User: A helical glutamate of the ABM domain-containing protein from Leptolinea sits among the aromatic side chains of my starting nanobody. What does the interface around it look like?

Target: MFLTTLHGHVSKENRRTLEESFAKKSKHPPEGLLQSFLIHDKQDKSDWQVISVWRSEEAYNEAKSSGLADTYEALFLEAGSQPERRHYDVQERFMRI

Starting nanobody: QVKLEESGGGSVQTGGSLRLTCAASGRTSSIFYMGWFRQAPGKEREFVSGIYPSPNYKGYADSVKGRFTISRDNAKNTVDLQMNSLKPEDTAIYYCAALVSNTGRYYGNSEAYWGQGTQVTVSS

Computed backbone of the complex, before any changes:
Amino acid sequence: MFLTTLHGHVSKENRRTLEESFAKKSKHPPEGLLQSFLIHDKQDKSDWQVISVWRSEEAYNEAKSSGLADTYEALFLEAGSQPERRHYDVQERFMRI
Amino acid sequence: QVKLEESGGGSVQTGGSLRLTCAASGRTSSIFYMGWFRQAPGKEREFVSGIYPSPNYKGYADSVKGRFTISRDNAKNTVDLQMNSLKPEDTAIYYCAALVSNTGRYYGNSEAYWGQGTQVTVSS
Repeated sequence: MFLTTLHGHVSKENRRTLEESFAKKSKHPPEGLLQSFLIHDKQDKSDWQVISVWRSEEAYNEAKSSGLADTYEALFLEAGSQPERRHYDVQERFMRI
Repeated sequence: QVKLEESGGGSVQTGGSLRLTCAASGRTSSIFYMGWFRQAPGKEREFVSGIYPSPNYKGYADSVKGRFTISRDNAKNTVDLQMNSLKPEDTAIYYCAALVSNTGRYYGNSEAYWGQGTQVTVSS
């Protein structure tokens, strides 16, 4: 399991566009994308992230090679800045049944 | 590399129409997003409209919804912005932008390219 994040600031007038675009793009996810979350900081409403959970790093790299990985990057450009991108290996997880 | 060239700017009266075109050349096969942004004197650059060729999603700033229409021709690598019912507050330099996918095992951001801009002036 492999996790990626996009982190950026979104102006007030662009937040609805970000939410609508995320919802539309989530209807056609790239192969190997298991989950995505669009979140914002509770105290700083301009501080937004997209968190994506991939089946594996290989699945992410295949989607990236085809230009399909993390198509949400443009949403932050539209909101005024390119996001900061980070990647994580998932070492351990817990799931409640 | 990608090069973007805007055209179609000019002067019109309030209520008039203009059509902007952005033509992309160079390594265009990895473009996954093209958008229009504008900057009025003394203001920050703002989003106007954007288009994703797959799955063909279009977005608009609230201030232009219903008046502006974005369209693309993937074979020609052009994106048009039809601007109707123009108002003085639409006066700005309009910039085209494109995002190009970084293929392979690249973990950084996509590359962003910008045109030089085209002036749109709407008089009373």

Reply: Every structure and binding outcome here is computed, and none is measured. With each chain numbered sequentially, rather than by an antibody scheme, that glutamate is target E78. Binder Y33 hydrogen-bonds to it, and framework residues F37 and F47 rest against it. CDR2 lies by target K24 and K25, while CDR3 reaches target E73, Y60 and H87. Each variant is compared with the reference, the best design so far.

User: Could Y52W boost the binder's affinity for the target?

Reply: No, predicted binding stays about level, so the reference is unchanged. In CDR2, Y52 lies against target K25 and A74. Tryptophan also reaches T71, L75 and E78, but covering more surface brings no evident benefit.

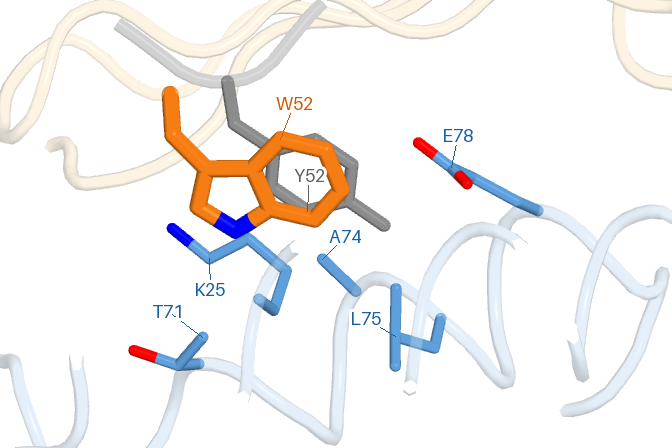
Y52W beside target K25, T71, A74, L75 and E78, with the old side chain gray, the new one orange and target residues blue. Dashes in these pictures mark polar contacts in a single prediction; some don't hold up in repeat predictions, and the text doesn't count them.

User: After P55I, does binding go down?

Reply: No, it is predicted to go up, and this variant becomes the reference. The CDR2 proline only grazes H28 in a target loop, whereas isoleucine packs against it. Its longer nonpolar side chain probably closes a gap to the histidine ring.

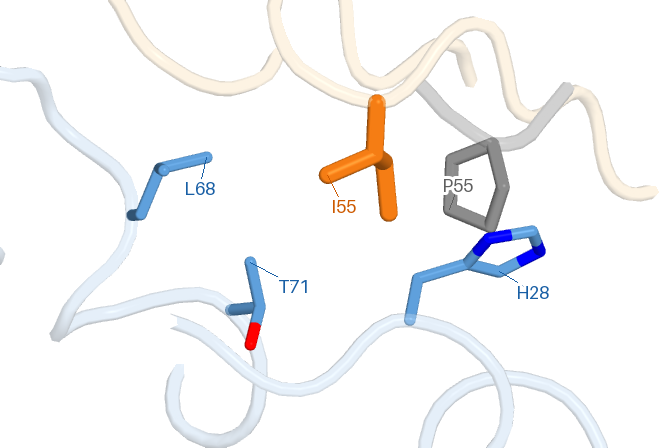
P55I with target H28, L68 and T71.

User: Should I expect N109G to boost binding?

Reply: No, expect a decline. In the current reference, this CDR3 asparagine hydrogen-bonds to the backbone of target R85. Glycine has no side chain to do so and merely brushes target K64 and H87. Binder S101 and S110 also lose their bonds to target D70, and I55 leaves target H28, suggesting a wider shift. N109 stays.

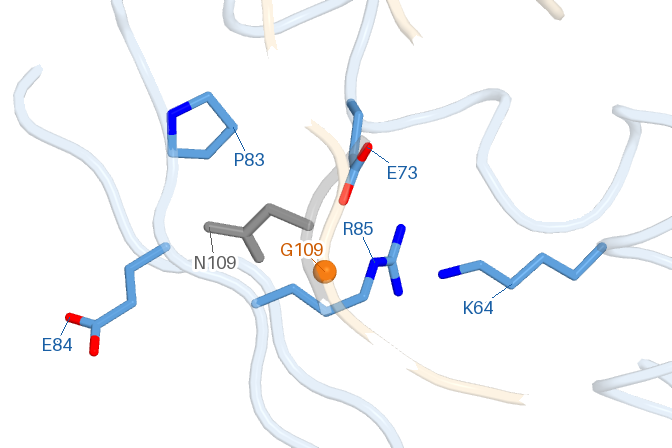
N109G near target K64, E73, P83 and R85.

User: Is the G50L/S110G variant predicted to bind more strongly?

Reply: No, it is predicted to bind far more weakly and is dropped. G50 in CDR2 sits just within reach of target E78, and S110 in CDR3 hydrogen-bonds to target D70 and E73. The variant cannot be placed reliably on the target. Leucine may crowd the interface while glycine removes a useful hydroxyl, but their effects cannot be separated.

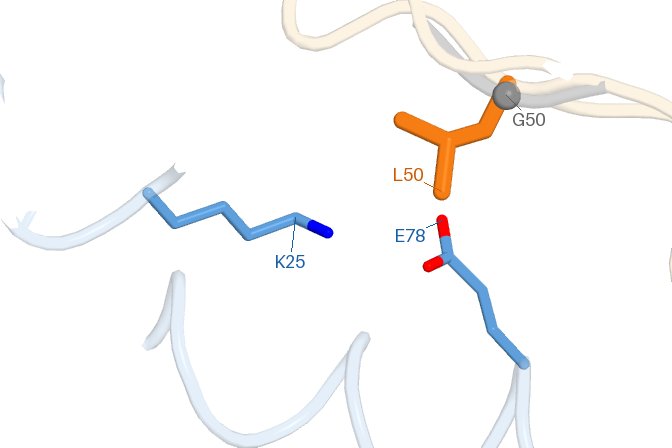
G50L near target K25 and E78, with the variant laid onto the earlier design's pose.

User: Could Y107W strengthen binding?

Reply: No, it is expected to weaken binding, so Y107 stays. This CDR3 tyrosine rests against target F2, E57 and H87, hydrogen-bonding to E57 and, through its backbone, to H87. Tryptophan keeps only a faint touch on H87. It lacks the hydroxyl and may fit the space poorly.

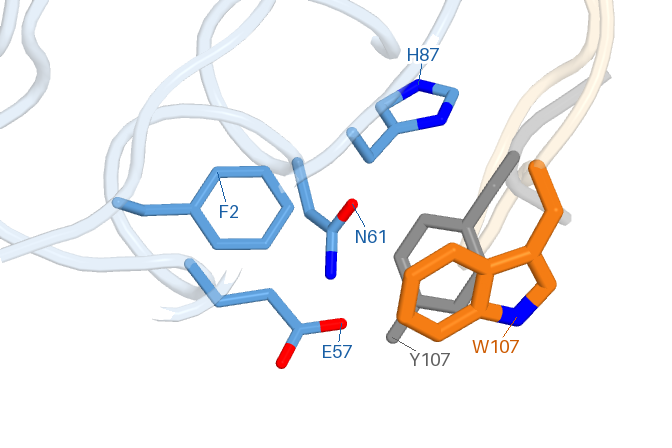
Y107W among target F2, E57, N61 and H87.

User: Does binding fall with Y57K?

Reply: Yes, predicted binding falls sharply, and the reference stands. Binder Y57, in CDR2, lies along target K24 and K25, while the variant has no dependable binding arrangement. Losing the ring and putting a positive charge beside those lysines plausibly both hurt.

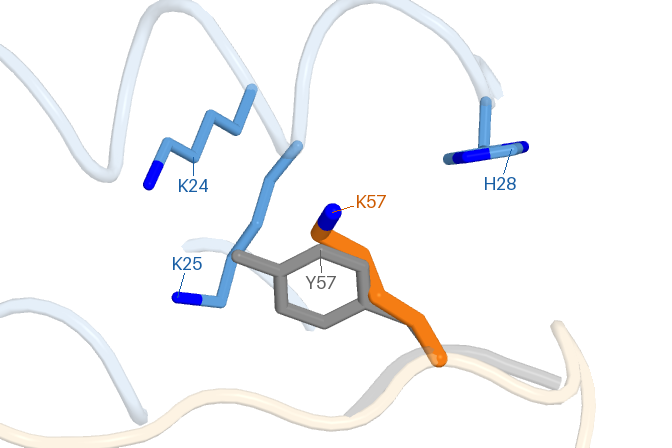
Y57K near target K24, K25 and H28, with the variant superimposed on the earlier design's pose.

User: Should I expect a gain from Y33F/G108L?

Reply: No, expect a large decline, so neither is kept. Y33 in CDR1 contacts target A74, L77 and E78, with a hydrogen bond to E78. G108 in CDR3 skims target K64, R85 and H87. The variant's placement is uncertain, so the cause could be the missing hydroxyl, the bulk replacing glycine, or both.

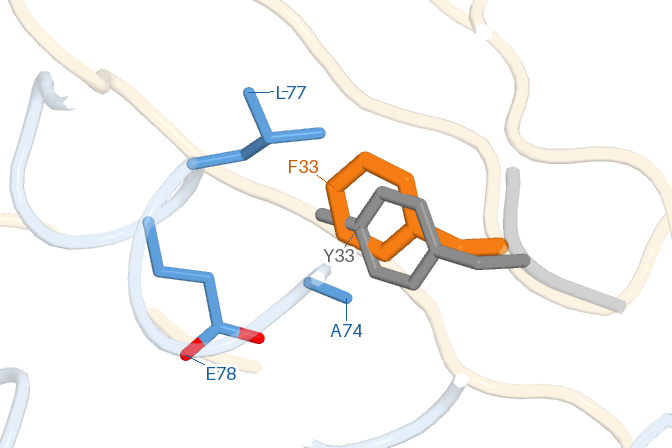
Y33F with target A74, L77 and E78.

User: Is I55V/Y107L predicted to bind more tightly?

Reply: No, it is predicted to bind more weakly and is set aside. Valine loses the packing on target H28 and only grazes L68. Leucine gives up the tyrosine's hydrogen bonds and packing, leaving light contact with target Y60, N61 and H87. Binder Y52 gains a bond to the target T71 backbone, but apparently too little to offset shrinking these side chains.

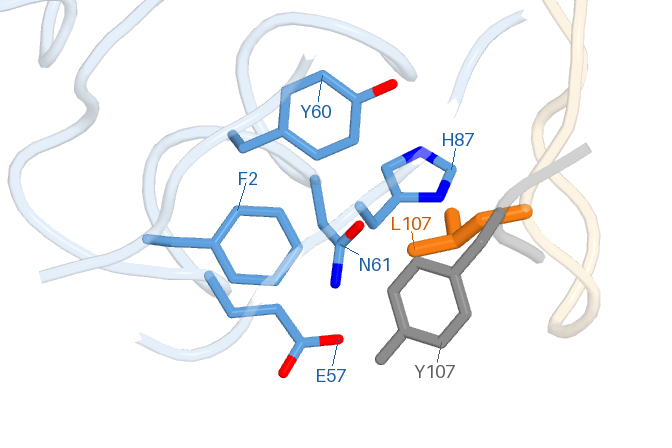
Y107L among target F2, E57, Y60, N61 and H87.

User: Could S54G/N102D improve affinity?

Reply: No, computed binding is about level, and the reference remains. In CDR2, position 54 loses a marginal touch on target L68. In CDR3, position 102 trades a faint contact with target K64 for one with D70. Neither seems to carry much of this interface.

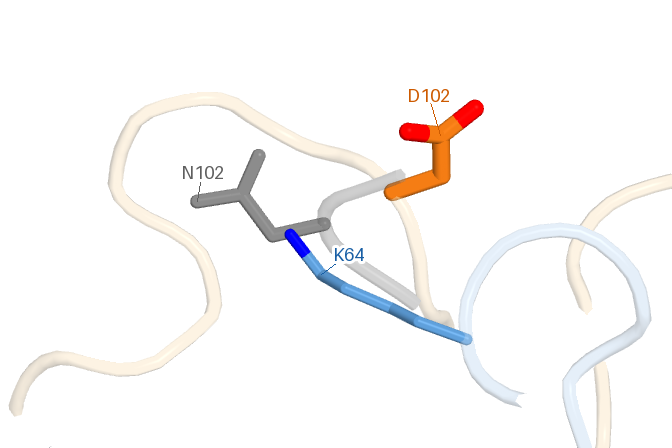
N102D beside target K64.

User: After F32K, does binding drop?

Reply: Yes, a drop is predicted, so F32 stays. This CDR1 ring covers target G67, D70 and T71, whereas lysine hardly reaches G67. Binder L99 gains packing on target E73, but S101 loses its bond to the target K64 backbone and W114 leaves target L77. Despite its aspartate, this patch seems to prefer a ring to a positive charge.

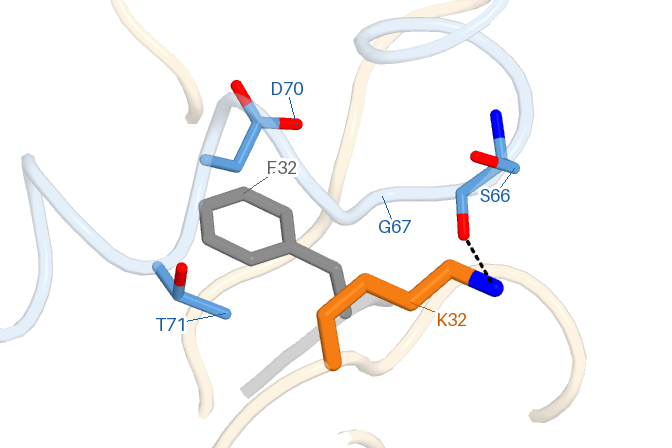
F32K with target S66, G67, D70 and T71.

User: Should I expect Y57S/S101Y to help?

Reply: No, expect weaker binding, and neither carries forward. Serine at 57 hydrogen-bonds to target K25 but gives up the packing along K24 and K25. In CDR3, position 101 swaps bonds to target D70 and the K64 backbone for a bond to the S65 backbone and packing on S65 and G67. Binder Y52 gains a bond to the target T71 backbone, while I55 loses target H28. The new contacts apparently fail to repay the old.

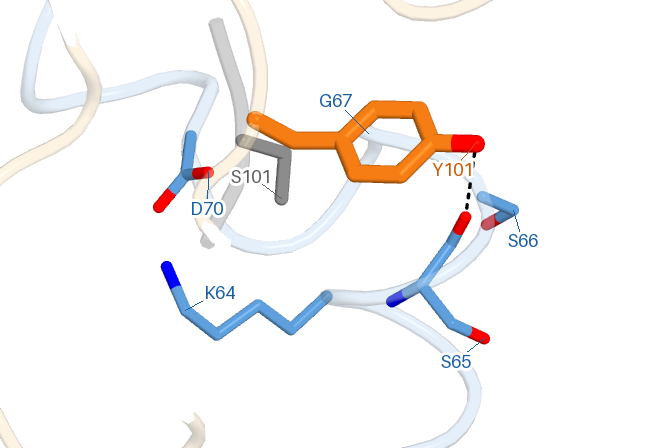
S101Y near target K64, S65, G67 and D70.

User: Is the I55T variant predicted to bind more strongly?

Reply: No, its modelled binding is weaker, so I55 stays. Threonine leaves target H28 and just brushes L68. Binder Y57, Y107 and W114 also lose packing on target K24, H87 and L77, respectively. Like proline and valine, threonine seems too short to sit well against the histidine.

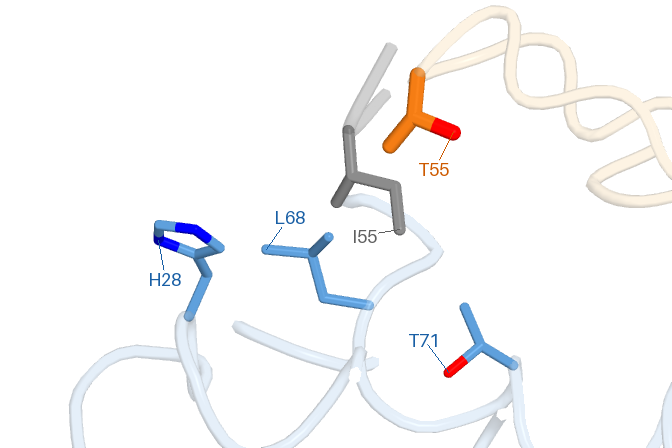
I55T with target H28, L68 and T71.

User: Could Y52E boost affinity?

Reply: Yes, a boost is predicted, making this the reference. The tyrosine hydrogen-bonds to target K25 and lies against K25, T71 and A74. Glutamate forms a salt bridge with K25 and both packs against and hydrogen-bonds to T71. Binder Y57 also gains bonds to target S21 and E78, plus packing on E78. Complementing the lysine's charge may matter more here than aromatic bulk.

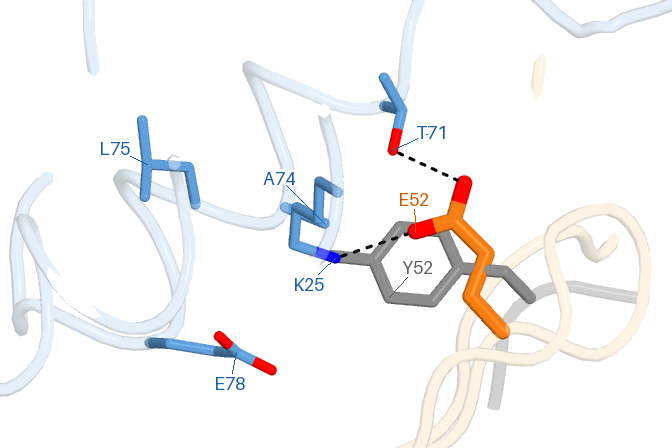
Y52E beside target K25, T71, A74 and E78.

User: Does binding go down with N102L/Y106W?

Reply: Yes, it is predicted to go down, and the reference holds. Position 102 stays at the fringe, by target K64. In CDR3, Y106 rests on target N61 and K64, and its backbone bonds to target Y60. Tryptophan moves to target F2, E57 and H87, and binder G108 loses its backbone bond to target K64. That rearrangement may be the cost, though neither mutation is isolated.

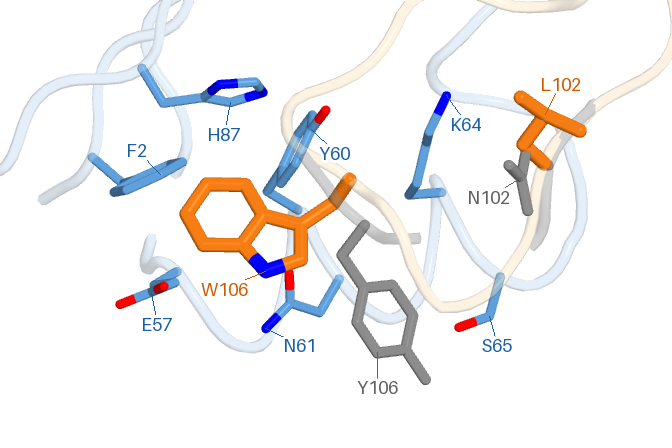
Y106W/N102L among target F2, E57, Y60, N61, K64 and H87.

User: Should I expect Y106P/A112Y to boost binding?

Reply: Yes, expect a boost, and both join the reference. Proline sheds the tyrosine's packing but keeps the backbone bond to target Y60, and may stiffen CDR3. Further along that loop, A112 has no lasting contact, whereas tyrosine hydrogen-bonds to target E73 and packs against E73, L77 and Q82. Either mutation, or both, could supply the gain.

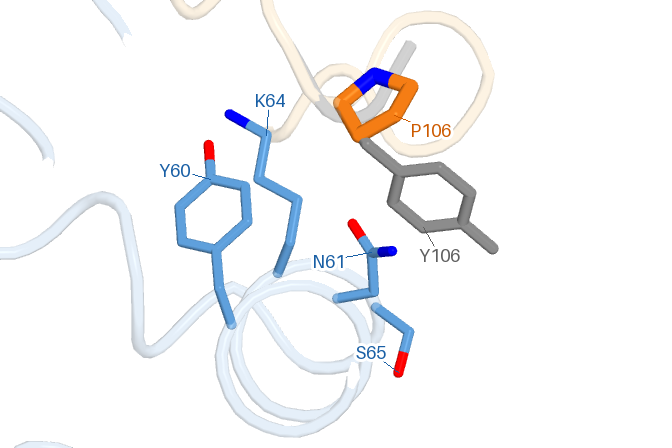
Y106P with target Y60, N61, K64 and S65.

User: Is F32Y/T103F predicted to bind more strongly?

Reply: No, the prediction is comparable, so the reference stays. Tyrosine at 32 still packs against target D70 and adds a bond to its backbone. However, CDR3 position 103 loses target S65, and binder Y33 loses target L77. Gains and losses may cancel.

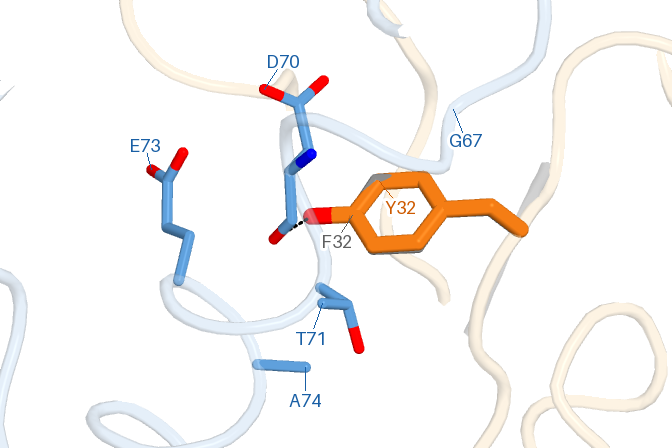
F32Y near target G67, D70, T71, E73 and A74.

User: Could E52D/S54R raise affinity?

Reply: Yes, predicted affinity rises, and this becomes the reference. The contacts do not readily explain it. The shorter aspartate loses the salt bridge to target K25 and scarcely reaches T71, while arginine only skims target S66, G67 and L68. Binder Y57 gains a bond to target K25, and L99 gains packing on target E73. Meanwhile, binder S101, N109 and S110 lose bonds to target K64, P83 and D70, respectively.

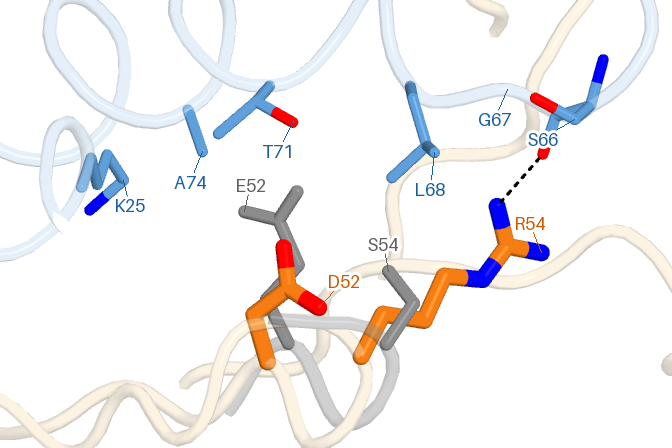
E52D/S54R with target K25, S66, G67, L68 and T71.

User: After N102D/P106K, does binding decrease?

Reply: Yes, a decrease is predicted, so neither is kept. Position 102 still only grazes target K64 and D70. Lysine at 106 rests on target N61 but loses the backbone bond to Y60, and binder Y107 also comes away from target Y60. A change in loop shape is plausible, though the pair cannot be disentangled.

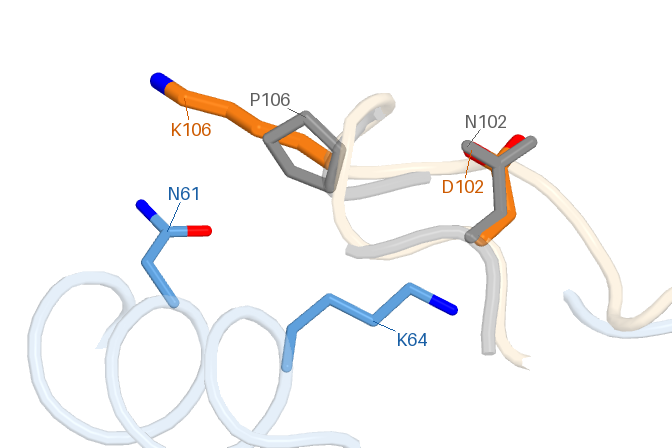
P106K/N102D beside target N61 and K64.

User: Which design is best overall?

Reply: The one carrying Y52D/S54R/P55I/Y106P/A112Y relative to the start. It is predicted to bind far better than the starting nanobody, with a confidently modelled interface.

Final sequence: QVKLEESGGGSVQTGGSLRLTCAASGRTSSIFYMGWFRQAPGKEREFVSGIDPRINYKGYADSVKGRFTISRDNAKNTVDLQMNSLKPEDTAIYYCAALVSNTGRPYGNSEYYWGQGTQVTVSS

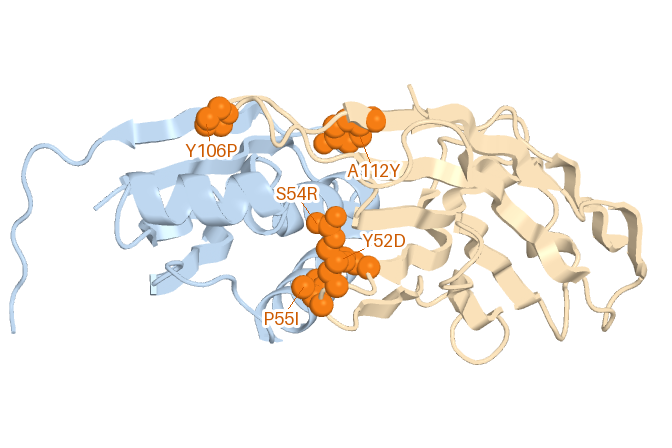
The whole final complex, with the target pale blue, the binder pale orange and side chains that differ from the start as orange spheres.

User: What does this target want from a binder?

Reply: The predictions favor aromatic and nonpolar cover over target A74, L77 and E78, supplied by binder Y33, F37, F47, L99 and W114. Around that core, they favor a ring at binder position 32 over target D70, isoleucine at 55 against target H28, and tyrosine at 57 along target K24 and K25. An acidic residue suits binder position 52, with aspartate supported only alongside R54.

In CDR3, they favor Y107 by target E57 and H87, asparagine over glycine at 109, and serines at 101 and 110 bonding to target D70 and E73. Binder P106 and Y112 are favored as a pair.

They argue against lysine at binder position 32 or 57, shorter side chains at 55, replacing Y107, and changes that break the backbone bond from 106 to target Y60. Leucine in place of binder G50 or G108 also looks risky, although that evidence comes only from paired mutations.